# Substitutions in a minibinder against osmotically inducible protein C

The target is osmotically inducible protein C from Flavobacterium.

Target sequence: MKPQSINVLGYTGNNSQFVVKTLNTDLRINQNAQAAVPGIASPYEYILAGFAGCINALGQLVAAELGINLKSLQIEITGSLNTDVVSGISGKVRPGFNSIEIVLKPAAAAPLETLQRWMKEVRFRSPLYDNLVNNTPVKLNLFKEYTAVN

Starting binder sequence: SNLSEVEQQELFTRFLRFMSNAMAYLAEHGADEEIAEKQVRAFIDKLSPDEIEYLKEIVENQEKNFGPEELESEDGRNFLLILKTMKRLLEQR

This is the structural model for those sequences.
């Protein structure tokens, strides 16, 4: 087993933007998930975008493995979310996405059966798909630096 | 770069962890260029020559991507202070 670490660092840039440092670029995320800011995506959109990107990368790889000439691939993802718990309103709904639908729209001159094999392989090998449908250990830690006494 | 892709990812992780810890210290004790310099020297003195070369690439990319809006927060200002300190010290090596 050869695990790799992926690390990002986020902090508030200003009142509208949370800035996330990555290796090659910065991401700017709307700090208020419920208020639109032009040109800046919401945290929920970033999650779905990352999922789409992950599926696309594997989709291209698997298509090459199966000899599919994938002329294009569109990925539409729709998530349904209730914000009551996030807003402090108690209820019977959980705070996460209660459903996610993924539609793969390939343009390729391959038979339907071949595209179904491609989709099945993408599903089974997709890291973020696996994280959504299976439990993943999560550890939450608090780090607090205090002013030294003396 | 002479680092493998895995080694590059590992150095970036170490860089971000260093930045985060150094920023947290400055946020609690006050921004200070001499403190930032001590922190950065301790970090880069442990690096191999190949790691130093890749770190220069990381710092250049982080500086290029830094936005003026980040100066509106203490964390953004501290990130830039540490980053510019690192760039300066790397140029001396």
């Amino acid at each position: 087993m050869k695990p790799q670490s992926i690390n990002v660092l986020g902090y508030t840039g200003n009142n509208s933007q949370f800035v996330v440092k990555t290796l090659n670029t910065d991401l700017r995320i709307n700090q208020n998930a419920q208020a639109a800011v032009p040109g800046i995506a919401s945290p929920y959109e970033y999650i779905l975008a990352g999922f789409a990107g992950c599926i696309n990368a594997l989709g291209q790889l698997v298509a090459a493995e199966l000899g599919i000439n994938l002329k294009s691939l569109q990925i539409e993802i729709t998530g349904s979310l209730n914000t009551d718990v996030v807003s402090g309103i108690s209820g019977k709904v959980r705070p996460g996405f209660n459903s996610i639908e993924i539609v793969l729209k390939p343009a390729a001159a391959a038979p339907l059966e071949t595209l179904q094999r491609w989709m099945k392989e993408v599903r089974f090998r997709s890291p973020l798909y696996d994280n959504l449908v299976n439990n993943t250990p999560v550890k939450l830690n608090l780090f607090k630096e205090y002013t030294a006494v003396n | 770069s002479n680092l493998s892709e895995v080694e590059q990812q590992e150095l970036f992780t170490r860089f971000l962890r260093f930045m985060s810890n150094a920023m947290a210290y400055l946020a609690e004790h006050g921004a200070d260029e001499e403190i930032a310099e001590k922190q950065v020297r301790a970090f880069i003195d442990k690096l191999s020559p190949d790691e130093i070369e890749y770190l220069k690439e990381i710092v250049e990319n982080q500086e290029k991507n830094f936005g003026p809006e980040e100066l509106e927060s203490e964390d953004g200002r501290n990130f830039l202070l540490i980053l510019k300190t690192m760039k300066r010290l790397l140029e001396q090596r």

All structures and outcomes are computed rather than measured, with each effect drawn from a comparison of predicted interfaces.

## Round 1: Tyr25 to Phe and Asp75 to Thr

Binder Tyr25, in helix 1, grazes target Glu145, while binder Asp75, in helix 5, rests against target Tyr11. The pair versus the parent sequence, here the starting design: predicted binding favors the parent.

The variant has no reliable modelled placement, so contacts cannot explain the loss or assign it to either substitution.

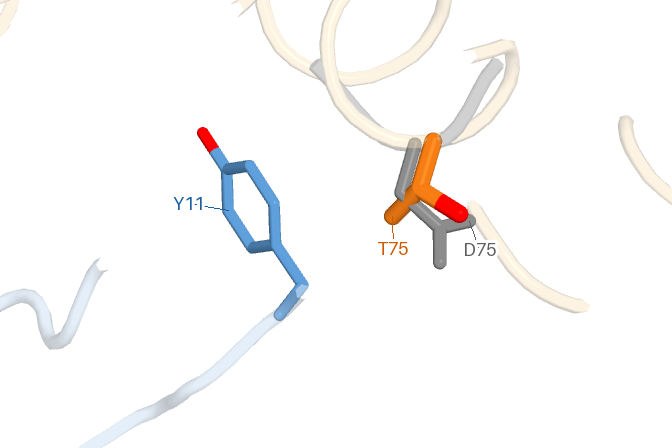
Binder Asp75 to Thr beside target Tyr11, with the old side chain gray, the new one orange and the target blue. Throughout, dashed lines are the polar contacts of just the one model drawn; the description keeps to bonds found in a majority of the models.

## Round 2: Gln62 to Lys

In helix 3, binder Gln62 hydrogen-bonds to the backbone of target Thr22. Think of lysine here as an upgrade to predicted binding, and it joins the parent sequence.

Lys62 keeps that bond and adds a salt bridge to target Asp26. Elsewhere, binder Glu69 meets target Asn14, while binder Asn61 and Asn65 lose hydrogen bonds to the target backbone. The new charge pair probably outweighs those losses.

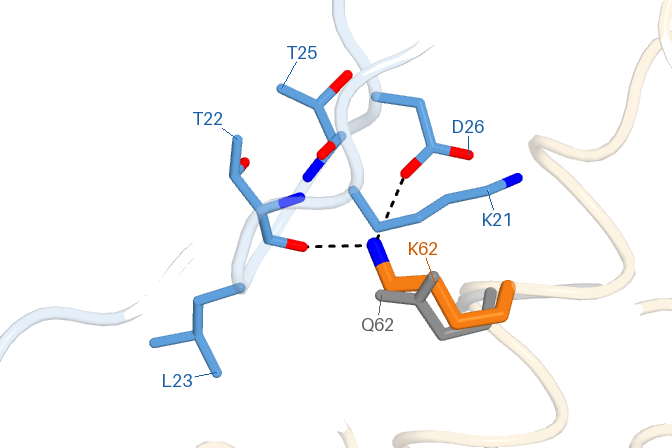
Binder Gln62 to Lys near target Thr22, Thr25 and Asp26.

## Round 3: Asn65 to Phe

Binder Asn65, in helix 3, lies against target Asp26 and hydrogen-bonds through its own backbone to target Arg28. Phenylalanine is expected to leave binding as is, so Asn65 stays.

Both interactions persist, the ring reaches target Thr25, and binder His29 gains a hydrogen bond to target Glu145. The position may be tolerant because its backbone bond needs no particular side chain.

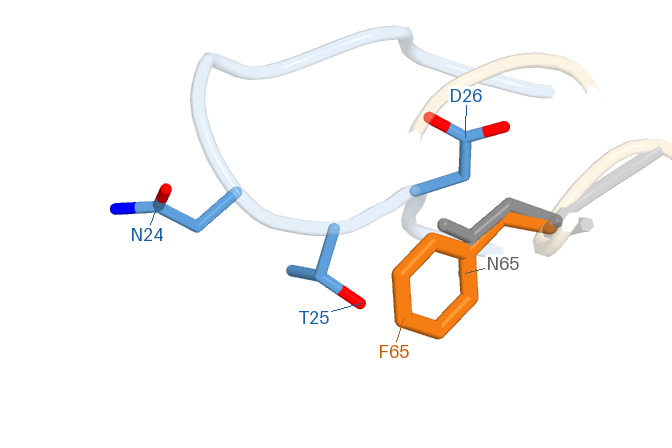
Binder Asn65 to Phe beside target Asn24, Thr25 and Asp26.

## Round 4: Ala24 to Leu and Phe79 to Gln

Binder Ala24, in helix 1, touches target Phe143, and binder Phe79, in helix 5, sits against target Tyr11 and Lys21. By the model's reckoning, this variant is a much weaker binder than the parent sequence, and it is dropped.

No dependable bound arrangement emerges. Crowding by leucine, loss of aromatic packing with glutamine, or both could be responsible.

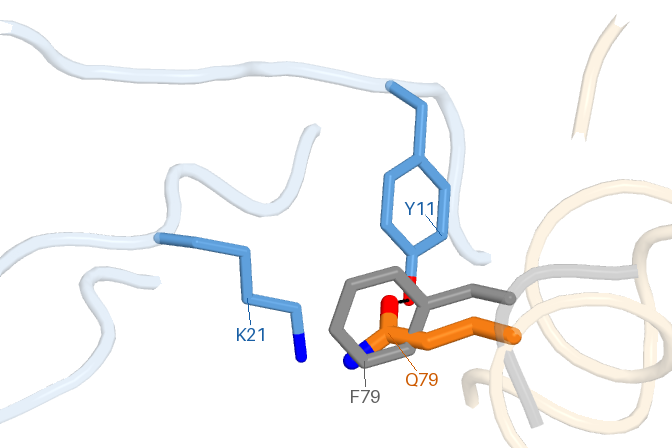
Binder Phe79 to Gln with target Tyr11 and Lys21.

## Round 5: Tyr54 to Phe

Binder Tyr54, in helix 3, only brushes target Leu23. Phenylalanine versus the parent sequence in predicted binding: advantage to the variant, which is carried forward.

Phe54 now settles against the leucine. Removing the hydroxyl likely lets the ring approach this nonpolar side chain without burying a polar group.

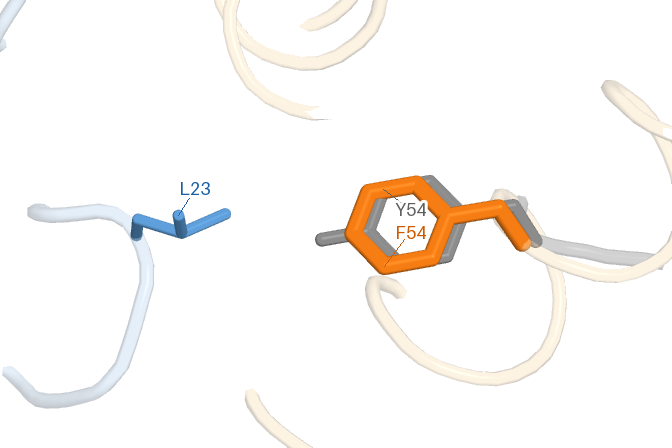
Binder Tyr54 to Phe next to target Leu23.

## Round 6: Glu70 to Arg

In helix 4, binder Glu70 forms salt bridges with target Lys21 and Arg28. It also hydrogen-bonds to the target's Tyr11, touches its Val19 and lies near its like-charged Asp26. Think of arginine as a large downgrade to predicted binding; Glu70 stays.

The model cannot place this variant with confidence. Reversing the charge probably turns attraction to the lysine and arginine into repulsion, outweighing any relief near the aspartate.

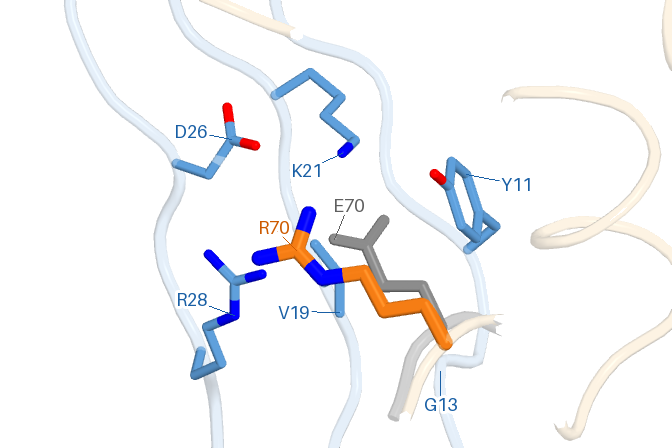
Binder Glu70 to Arg, overlaid on the parent's pose, among target Tyr11, Lys21, Asp26 and Arg28.

## Round 7: Ala24 to Trp and His29 to Arg

In the binder's helix 1, Ala24 contacts target Phe143, and His29 contacts target Glu145 and Thr147. The pair is expected to weaken binding greatly and is not kept.

Trp24 spreads across target Phe143, Lys144 and Glu145, but Arg29 only skims target Thr147, and binder Glu28 loses its packing against target Glu145. The bulky ring may disturb the fit, or the histidine may be missed; this round cannot separate the two.

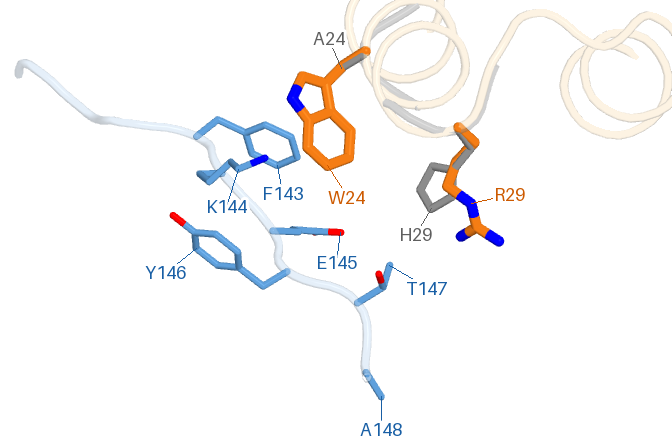
Binder Ala24 to Trp and His29 to Arg along target Phe143 through Ala148.

## Round 8: Asn65 to Gln

Binder Asn65 still touches target Asp26, with its backbone bonded to target Arg28. By the model's reckoning, the glutamine variant binds about as well as the parent sequence, which stands.

Gln65 retains these contacts and adds hydrogen bonds to target Thr25 and the backbone of target Asn24 and Asp26. Binder Asn61 and Lys62 give up contacts along the same stretch, so the gains and losses may cancel.

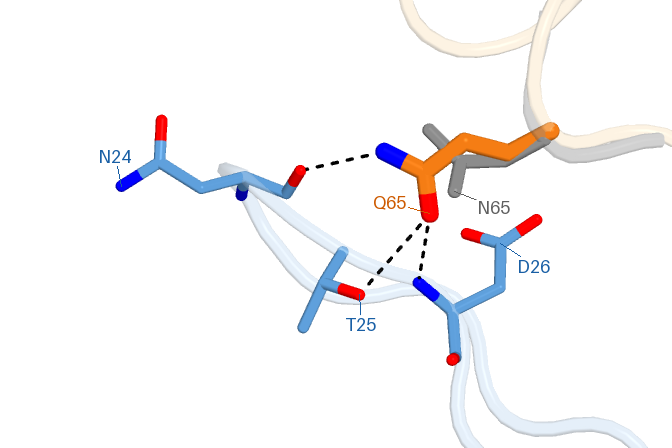
Binder Asn65 to Gln beside target Asn24, Thr25 and Asp26.

## Round 9: Ala24 to Gly

This substitution removes the methyl group of binder Ala24, which rests on target Phe143. Glycine versus the parent sequence: the predicted binding advantage goes to the variant, and Gly24 is kept.

Glycine itself makes only faint contact with target Tyr146. However, binder Asn21 now hydrogen-bonds to the backbone and side chain of target Thr147, and binder Tyr25 meets target Tyr146. Binder Glu28 and His29 stop packing against target Glu145. The freed space seemingly lets the target's C-terminal tail lie more favorably along helix 1.

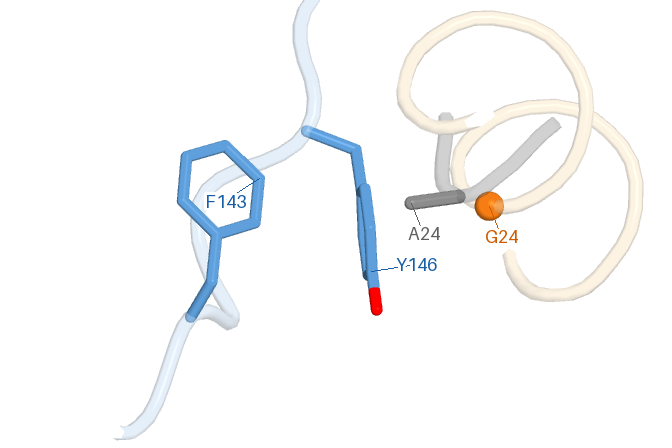
Binder Ala24 to Gly with target Phe143 and Tyr146.

## Round 10: Phe12 to Asn and Phe79 to Leu

Binder Phe12, in helix 1, presses against target Thr22 and Leu23, and binder Phe79 against target Tyr11 and Lys21. Think of this pair as a severe downgrade to modelled binding; both phenylalanines stay.

The prediction yields no trustworthy complex. Lost aromatic packing is a plausible cause, although neither ring is tested alone.

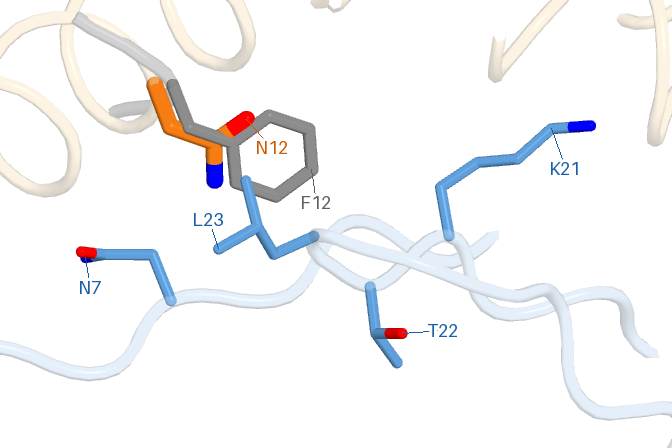
Binder Phe12 to Asn near target Asn7, Thr22 and Leu23.

## Round 11: Asp75 to Ala

Binder Asp75 lies against target Tyr11. Alanine is expected to leave binding about the same and is not adopted.

Ala75 still touches the tyrosine, suggesting that this contact does not need the carboxylate.

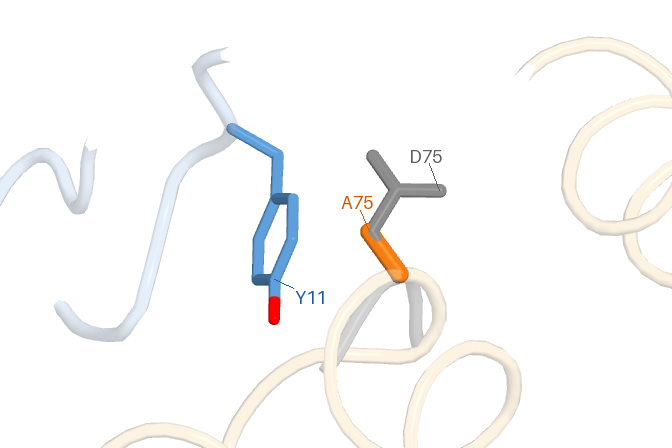
Binder Asp75 to Ala beside target Tyr11.

## Round 12: Glu69 to Asp

Binder Glu69, in helix 4, touches target Asn14 and Gln17 and forms a salt bridge with target Arg28. By the model's reckoning, the aspartate variant is about as good a binder as the parent sequence, so Glu69 remains.

The shorter acid loses target Asn14 but keeps the other contacts. Preserving the salt bridge may be what matters.

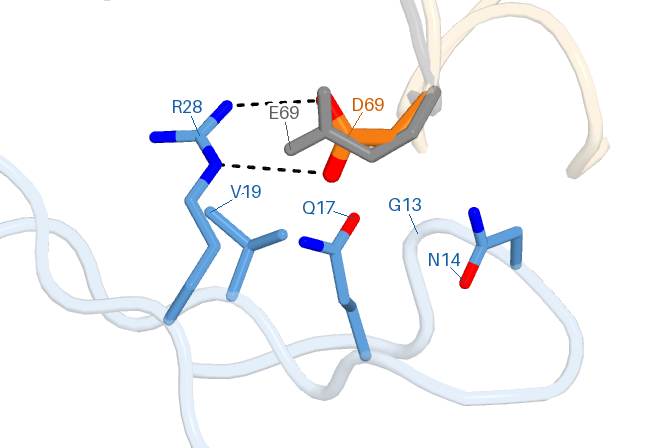
Binder Glu69 to Asp among target Asn14, Gln17 and Arg28.

## Round 13: Ser20 to Ala

In helix 1, binder Ser20 sits against target Leu9. Alanine versus the parent sequence in predicted binding: a tie, and serine stays.

Ala20 makes the same contact, so the hydroxyl appears to contribute little.

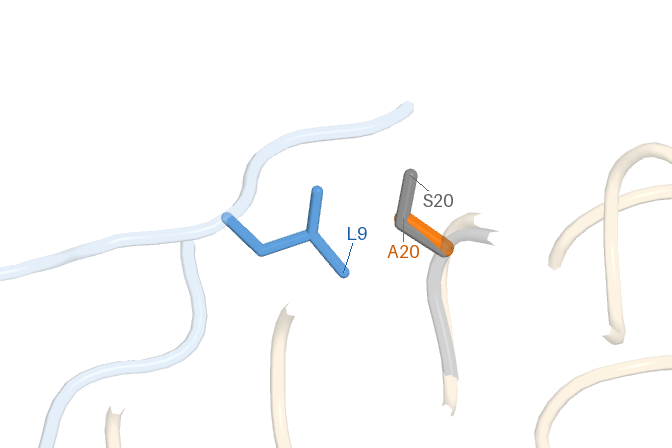
Binder Ser20 to Ala next to target Leu9.

## Round 14: Thr13 to Val and Glu72 to Ser

Binder Thr13, in helix 1, touches and hydrogen-bonds to target Asn7, while binder Glu72, in helix 4, contacts target Asn14. Think of the pair as a downgrade to predicted binding; neither substitution is kept.

Both new residues still touch their partners, but valine has no hydroxyl for the hydrogen bond. The cost could come from that change or from removing the glutamate's charge.

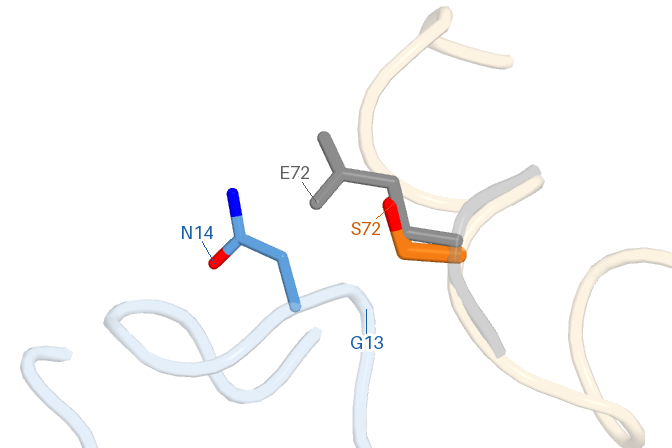
Binder Glu72 to Ser with target Gly13 and Asn14.

## Round 15: Lys38 to Pro

Binder Lys38, in helix 2, just reaches target Val149. Proline is expected to leave binding essentially unchanged, and the parent sequence stands.

Pro38 grazes target Asn150, and binder Gln39 trades its hydrogen bond to the backbone of target Ala148 for packing. Proline often disrupts helices, but this peripheral position appears to tolerate it.

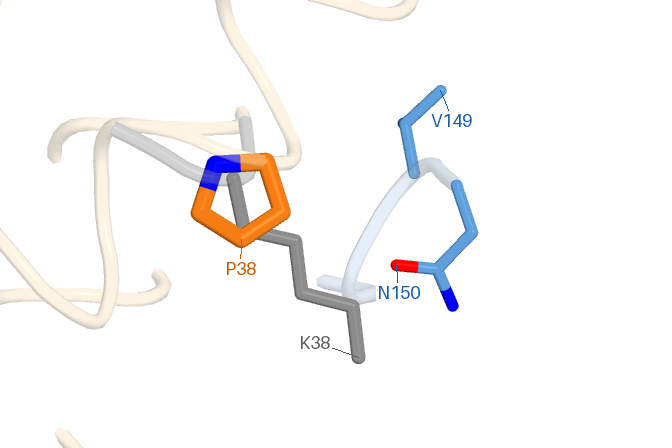
Binder Lys38 to Pro near target Val149 and Asn150.

## Round 16: Glu69 to Leu

Binder Glu69 pairs with target Arg28 and rests against target Asn14 and Gln17. By the model's reckoning, the leucine variant binds more weakly than the parent sequence and is set aside.

Leu69 has only glancing contact with target Gly13, Asn14 and Gln17, and binder Glu70 loses its packing against target Tyr11. Since aspartate is tolerated, the missing salt bridge is the likely cause.

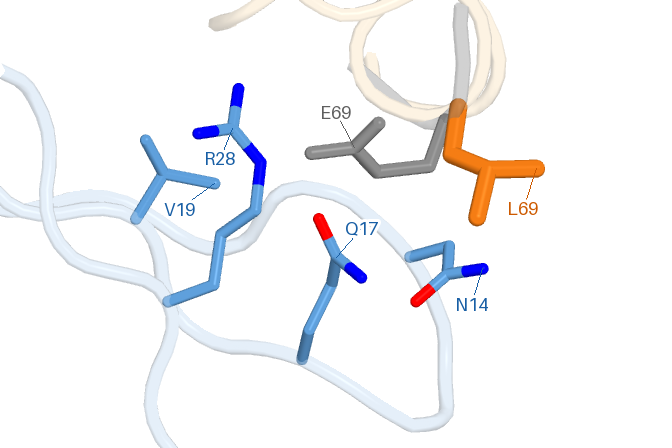
Binder Glu69 to Leu among target Asn14, Gln17 and Arg28.

## Round 17: Gln9 to Asn and Thr13 to Gly

In helix 1, binder Gln9 lightly touches target Ser5, Ile6 and Leu23, and binder Thr13 contacts and hydrogen-bonds to target Asn7. The pair versus the parent sequence: predicted binding favors the variant, and both substitutions are carried forward.

Binder Asn9 hydrogen-bonds through its backbone to target Asn7, which binder Gly13 now hardly meets. Smaller residues may let this target loop approach the helix backbone, though neither substitution can be credited alone.

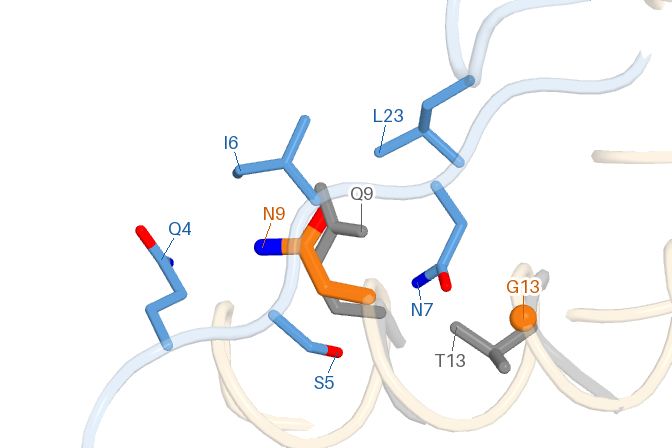
Binder Gln9 to Asn and Thr13 to Gly with target Gln4 through Asn7 and Leu23.

## Round 18: Glu72 to Lys

Binder Glu72 rests against target Asn14. Think of lysine as a downgrade to predicted binding; glutamate stays.

Lys72 touches the same residue, so the contacts do not explain the result. A broader preference for negative charge on helix 4 is possible and would also fit round 14.

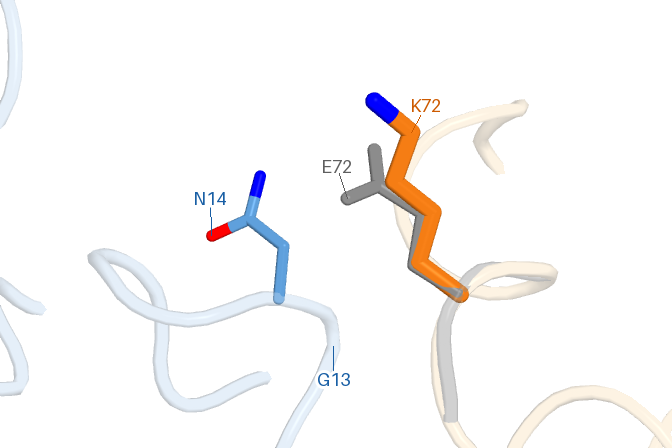
Binder Glu72 to Lys beside target Gly13 and Asn14.

## The final design

The best design comes from round 17 and is predicted to bind far better than the start, with a confidently modelled interface. It carries Gln9 to Asn, Thr13 to Gly, Ala24 to Gly, Tyr54 to Phe and Gln62 to Lys.

Final binder sequence: SNLSEVEQNELFGRFLRFMSNAMGYLAEHGADEEIAEKQVRAFIDKLSPDEIEFLKEIVENKEKNFGPEELESEDGRNFLLILKTMKRLLEQR

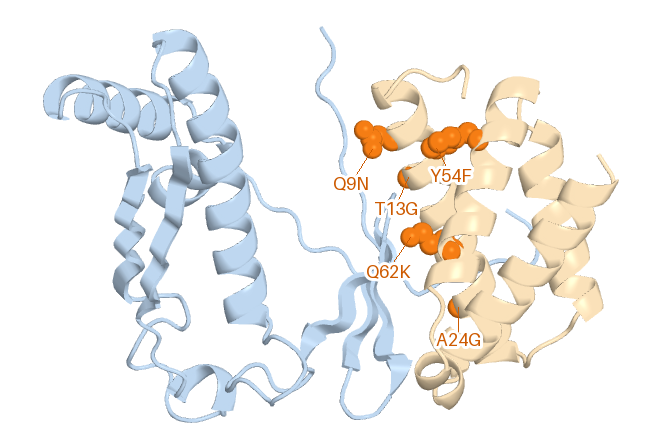
The whole final complex, with the target pale blue, the binder pale orange and side chains that differ from the start as orange spheres.

## What this target wants from a binder

The predictions favor matched charges: binder Glu70 facing target Lys21 and Arg28, either acid at binder position 69 facing target Arg28, and binder Lys62 facing target Asp26. They also favor nonpolar packing, with binder Phe54 on target Leu23. Binder Phe12 on that leucine and binder Phe79 on target Tyr11 seem worth keeping, though the evidence comes only from paired substitutions.

Along the binder's helix 1, the predictions favor leaving room: glycine at position 24, and Asn9 together with Gly13. Binder positions 20, 38, 65 and 75 accept the single substitutions tried without predicted gain, even when contacts are added.

The predictions argue against positive charge at binder positions 70 and 72, leucine in place of the acid at 69, and removing both rings at 12 and 79. With less certainty, they also argue against bulk at position 24.